# Substitutions in a minibinder against a GNAT family N-acetyltransferase

The target is a GNAT family N-acetyltransferase from Actinomycetes.

Target sequence: MTTTTRSEDRNRDEGDNGKENSDDGYEIDTDPGRLDIDLVHHWLSTDAFWALGRSRDTVERSIGGSLNFGVYGPDGGQVAYARVVTDRATFAWLCDVYVAPAHRGRGLGARLASAVRDHLAPYELKRTMLATVDAHELYAKVGFVPVPDPELLMILSRER

Starting binder sequence: QKLSKAIKKEMKKRMKPLARKRYKKYKKKGKSDKYFTSSVMAIGVESDLDDSDIEEVIEEVINE

Computation, not experiment, underlies every structure and every effect on binding reported here.

1. Q: If M15I goes into the starting binder, the first baseline, is the complex more or less stable? A: Less stable, by prediction. In the binder's first helix, M15 rests against target F49, and isoleucine keeps that contact. Binder R22 gains target V133, while binder I43 loses target T132. The shorter, β-branched side chain may fit the ring less well than flexible methionine does. The baseline keeps M15.

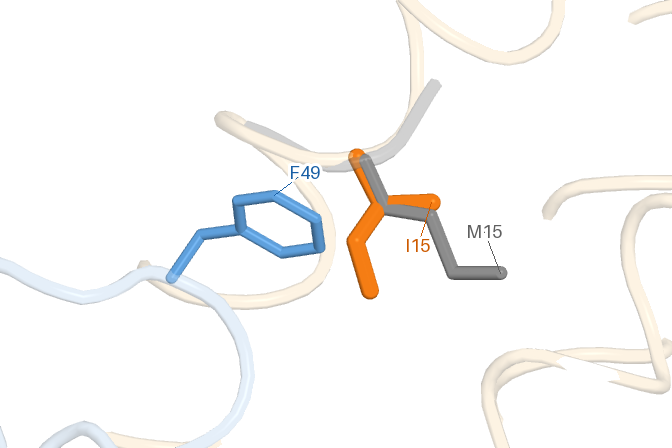
M15I beside target F49, with the old side chain gray, the new one orange and the target blue. In every panel, a dashed line is a polar contact in that particular model; a bond that most other predictions lack is treated as absent in the text.

2. Q: If the binder carries S47L, does its binding get stronger? A: No, it is predicted to weaken greatly. S47, in the loop after the binder's second helix, touches target W50 and hydrogen-bonds to its backbone. The mutant cannot be placed reliably on the target, so its contacts are unknown. Leucine is plausibly too bulky for a spot that suits a small polar residue. S47 stays.

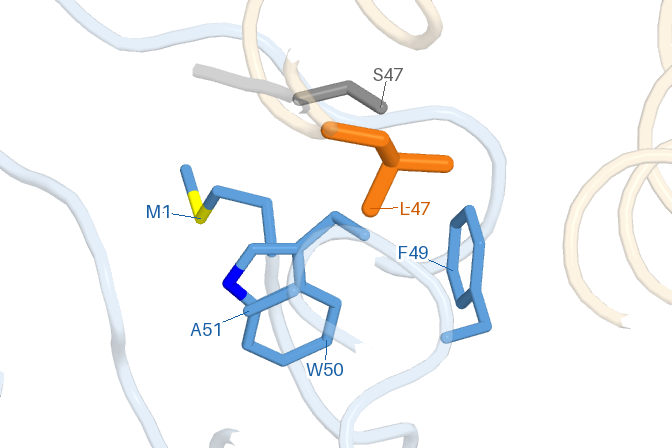
S47L laid onto the baseline's pose, with target M1, F49, W50 and A51.

3. Q: Suppose D51W is introduced. What happens to binding? A: It is expected to weaken. D51, in the binder's third helix, hydrogen-bonds to target S157, whereas tryptophan lies against target I155. New contacts appear elsewhere, including a salt bridge from binder K25 to target E137, but binder Y35 leaves target P150 and binder S47 loses its bond to target W50. A compact polar group seems to suit this site better than a large ring. D51 is retained.

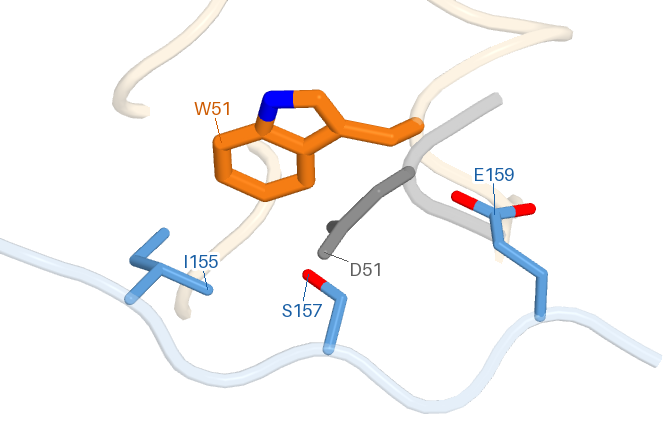
D51W with target I155, S157 and E159.

4. Q: Does the D48Y mutant lose affinity for the target? A: Yes, and the predicted loss is large. Binder loop residue D48 makes a backbone-to-backbone hydrogen bond with target W50 and a salt bridge with target R54. No dependable bound arrangement emerges for the mutant. Removing the charge while adding a rigid ring probably disrupts this attachment point, and the substitution is dropped.

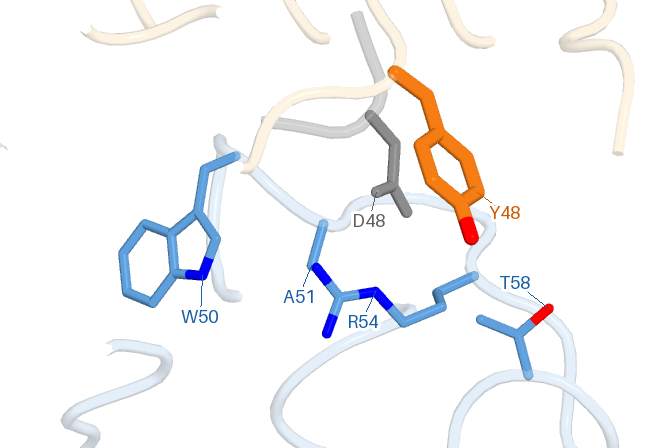
D48Y among target W50, A51, R54 and T58.

5. Q: What effect does E10D have on complex formation? A: It is predicted to leave complex formation about the same. E10, in the binder's first helix, leans on target L52, and the shorter aspartate still reaches it with the same charge. Binder S47 loses its hydrogen bond to target W50, which suggests that this bond alone is not decisive. The baseline is unchanged.

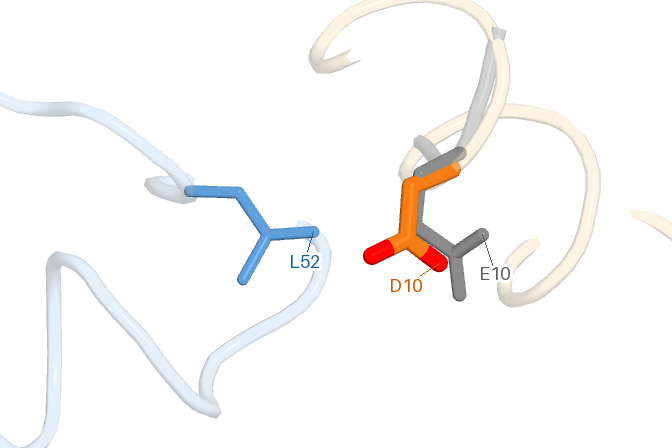
E10D next to target L52.

6. Q: Is the D48M mutant worse at binding than the baseline? A: Yes, it is computed to be worse. Methionine preserves the binder loop's backbone bond to target W50 and touches target A51 and R54, but it cannot form the salt bridge. Binder S47 also loses target W50, and binder E46 comes near the like charge of target D96. The missing charge pair is a likely cause, though these shifts may contribute. D48 remains.

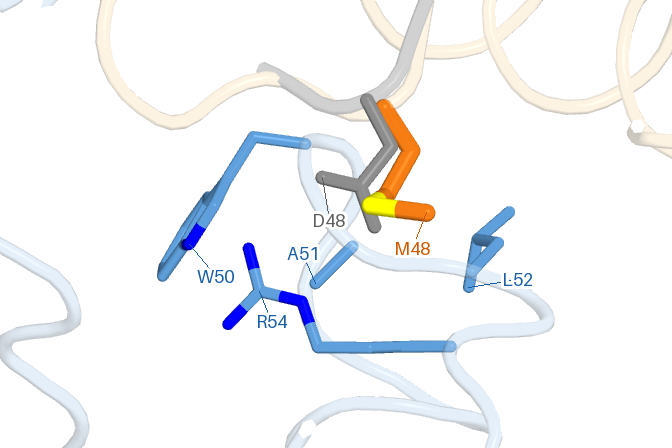
D48M with target W50, A51, L52 and R54.

7. Q: With Y26F in the binder, is the complex more or less stable? A: About equally stable, as modelled. Y26, in the binder's first helix, only grazes target H136, and phenylalanine makes no lasting contact with the target. The hydroxyl appears to contribute little at this edge of the interface. The baseline keeps Y26.

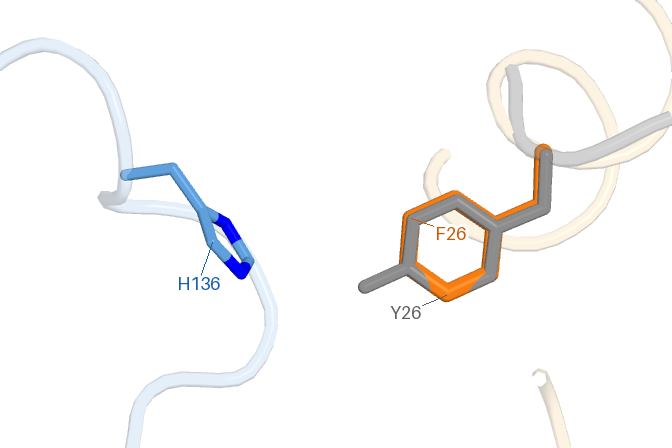
Y26F near target H136.

8. Q: If the binder carries R22L, does it bind more strongly? A: Yes, binding is predicted to get stronger. R22, in the binder's first helix, lies against target H136 and hydrogen-bonds to it. Leucine merely brushes target V133 and H136, and binder S47 loses its bond to target W50, so the contacts do not explain the gain. Possibly a compact, helix-friendly hydrophobic residue costs less to seat here than a long, charged one. R22L joins the baseline.

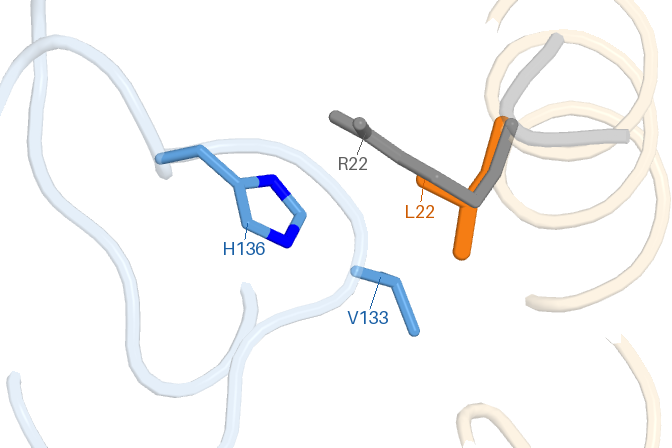
R22L beside target V133 and H136.

9. Q: Suppose the binder receives D51N. What happens to its binding? A: Little change is expected. Asparagine in the binder's third helix touches and hydrogen-bonds to target S157 just as aspartate does, and binder S47 regains its bond to target W50. Taken with D51W, this suggests that size and hydrogen bonding matter more here than charge. The baseline retains D51.

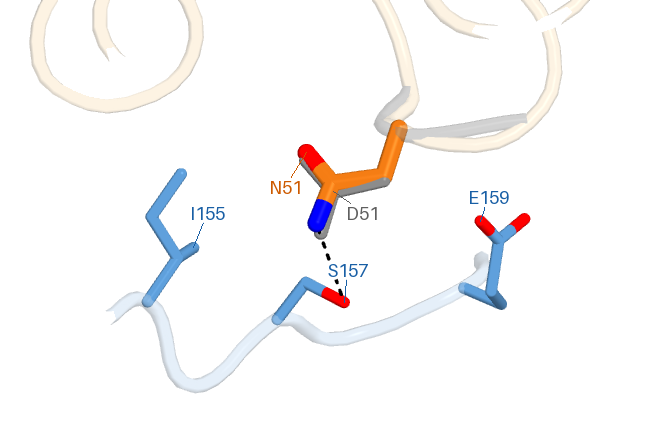
D51N with target I155, S157 and E159.

10. Q: Does the D48E mutant lose affinity? A: No, predicted affinity is about the same. Glutamate keeps the binder loop's backbone bond to target W50 and its salt bridge to target R54, and adds contact with target A51 and a salt bridge and hydrogen bond to target R160. Meanwhile, binder E46 trades a hydrogen bond to the backbone of target A131 for one to that of D96. The added contacts bring no net gain, perhaps because this rearrangement offsets them. The baseline is unchanged.

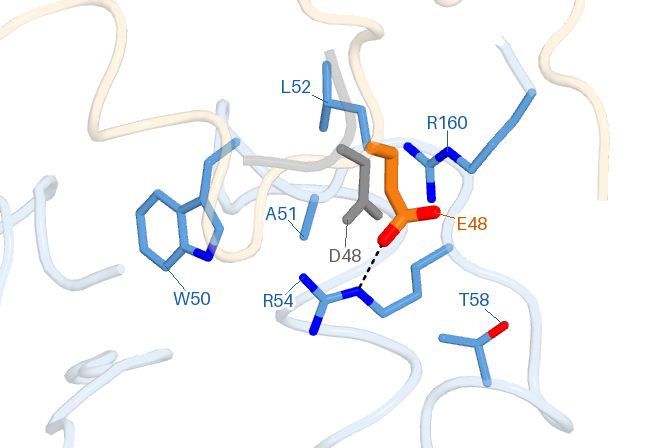
D48E among target W50, A51, L52, R54, T58 and R160.

11. Q: How does L22W affect complex formation? A: Complex formation is predicted to be disfavored. Where leucine in the binder's first helix only skims target V133 and H136, tryptophan presses against H136. Arginine also contacts that histidine more fully and also trails leucine, so a modest side chain seems preferable to a large one here. L22 stays.

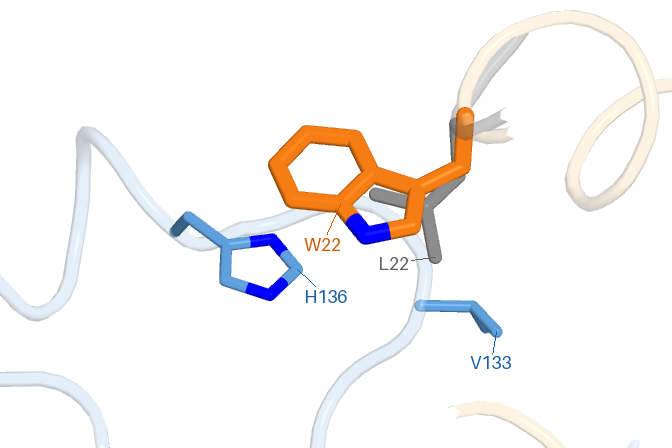
L22W beside target V133 and H136.

12. Q: Is the E46A mutant worse at binding than the baseline? A: No, it is predicted to be better. At the end of the binder's second helix, E46 sits against target W93, C95 and A131, hydrogen-bonding to W93 and the A131 backbone. Alanine gives these up and touches only target M1. A reasonable inference is that holding a carboxylate in this largely nonpolar spot, near acidic target D96, costs more than its hydrogen bonds repay. E46A is carried forward with R22L.

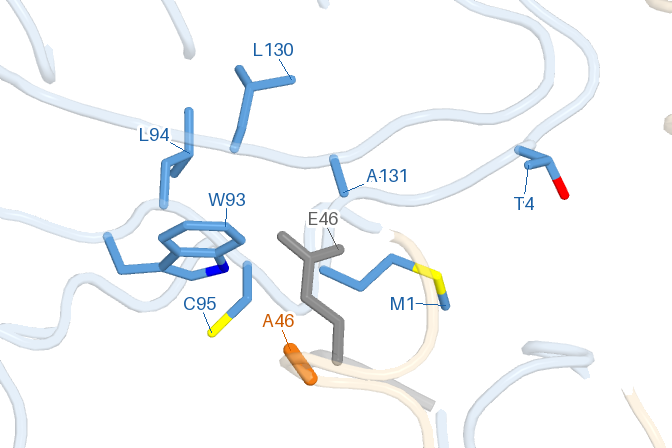
E46A with target M1, T4, W93, L94, C95, L130 and A131.

13. Q: If D48E goes into the R22L/E46A baseline, is the complex more or less stable? A: More stable, by prediction. As before, glutamate keeps the loop's backbone bond to target W50, touches target A51 and pairs with both target R54 and R160, where aspartate reaches only R54. This time the backbone of binder A46 also bonds to target R54, and binder S47 recovers its bond to target W50. Since D48E is neutral alongside binder E46, its benefit appears to depend on removing that nearby glutamate. The baseline becomes R22L/E46A/D48E.

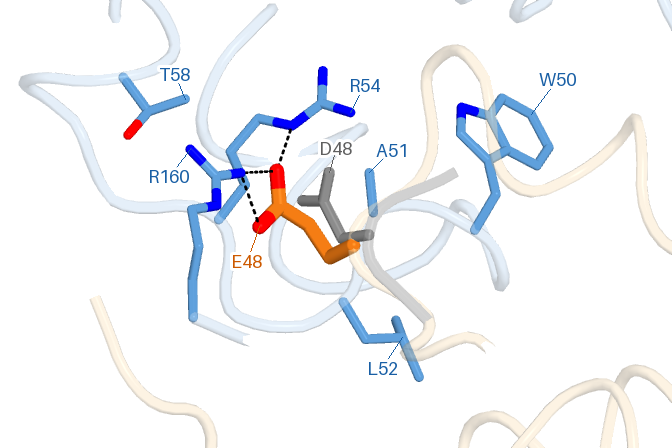
D48E in the R22L/E46A binder, with target W50, A51, L52, R54, T58 and R160.

14. Q: If the binder carries L49Y, does binding get stronger? A: No, it is expected to weaken sharply. Binder loop residue L49 makes only glancing contact with target F49 and W50, yet the mutant yields no trustworthy placement on the target. Such light contacts do not account for the loss. The larger, more polar tyrosine may distort the loop that presents binder S47 and E48. L49 is kept.

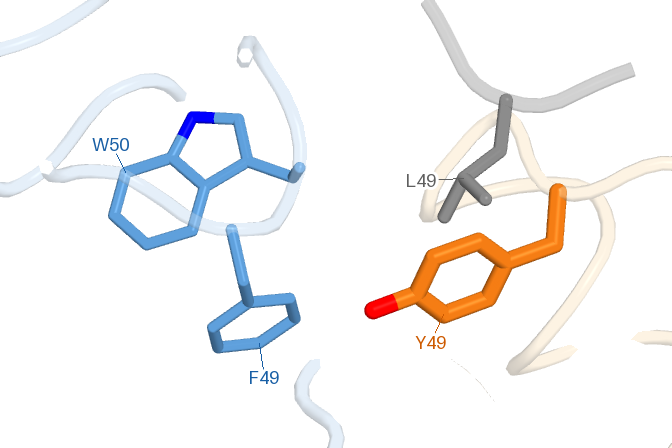
L49Y near target F49 and W50.

15. Q: Suppose I43Y is introduced. What happens to binding? A: It is predicted to weaken greatly. I43, in the binder's second helix, nestles against target A131, T132 and V133. Tyrosine keeps these partners and adds target F49, while binder L22 loses touch with target H136 and binder E48 loses its salt bridge to target R160. Either the ring's bulk or its hydroxyl could be unwelcome in this mostly nonpolar patch. I43 remains.

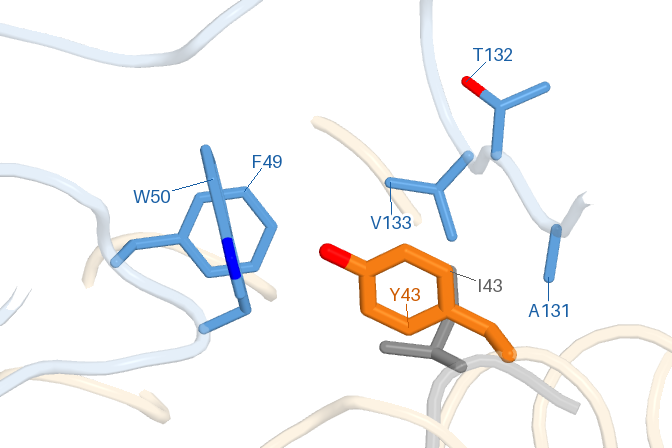
I43Y among target F49, W50, A131, T132 and V133.

16. Q: Does the I43F mutant lose affinity? A: No, computed affinity is about the same. Phenylalanine in the binder's second helix retains target A131, T132 and V133 and reaches target M1, F49 and W50. The salt bridge from binder E48 to target R160 is lost here too, so neither that loss nor ring size alone explains I43Y. The likelier culprit there is the hydroxyl, which is costly to bury without a partner. The baseline keeps I43.

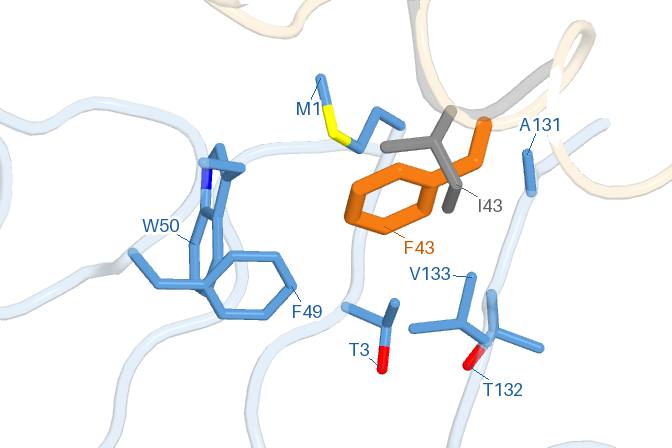
I43F among target M1, T3, F49, W50, A131, T132 and V133.

17. Q: What does S39I do to complex formation? A: Complex formation is predicted to be strongly disfavored. S39, in the binder's second helix, scarcely reaches target P150, and the mutant's bound position is too uncertain to read contacts from. A bulky, branched side chain may crowd the target or disturb the binder's own packing. S39 stays.

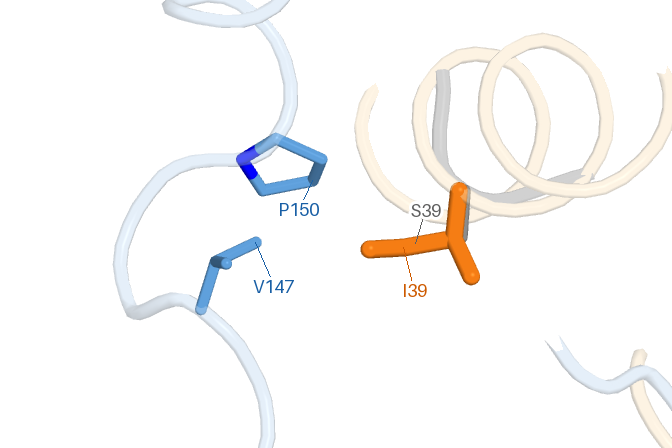
S39I laid onto the baseline's pose, with target V147 and P150.

The best design overall is R22L/E46A/D48E, which is predicted to bind far better than the start and has a confidently modelled interface.

Final binder sequence: QKLSKAIKKEMKKRMKPLARKLYKKYKKKGKSDKYFTSSVMAIGVASELDDSDIEEVIEEVINE

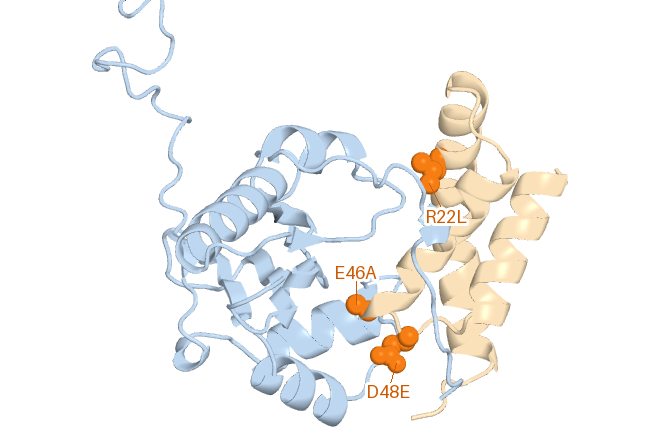
The whole final complex, with the target pale blue, the binder pale orange and the side chains of R22L/E46A/D48E as orange spheres.

The predictions favor a binder that covers the target's nonpolar loop residues with nonpolar side chains. In the modelled complex, binder I7, M11, M15 and L18 line the target stretch from F49 to G53, and methionine does better than isoleucine at position 15. Binder position 43 meets target A131 to V133 and accepts isoleucine or phenylalanine. Salt bridges from binder R14 to target D47 and from binder K34 to target E151 accompany this packing, though no substitution tests them.

In and around the binder loop, the predictions favor alanine over glutamate at 46, a small serine at 47 and an acid at 48 facing target R54. With alanine at 46, the preferred acid is glutamate, which also reaches target R160. Binder position 51 suits a compact hydrogen-bonding partner for target S157, either aspartate or asparagine. In the binder's first helix, position 22 does best with leucine, and positions 10 and 26 tolerate conservative substitutions.

The predictions disfavor uncharged replacements at binder position 48, tyrosine at 43, tryptophan at 22 or 51, and the bulkier residues tried at 39, 47 and 49. A position that hardly contacts the target is not necessarily free space, and additional contacts do not by themselves bring better predicted binding.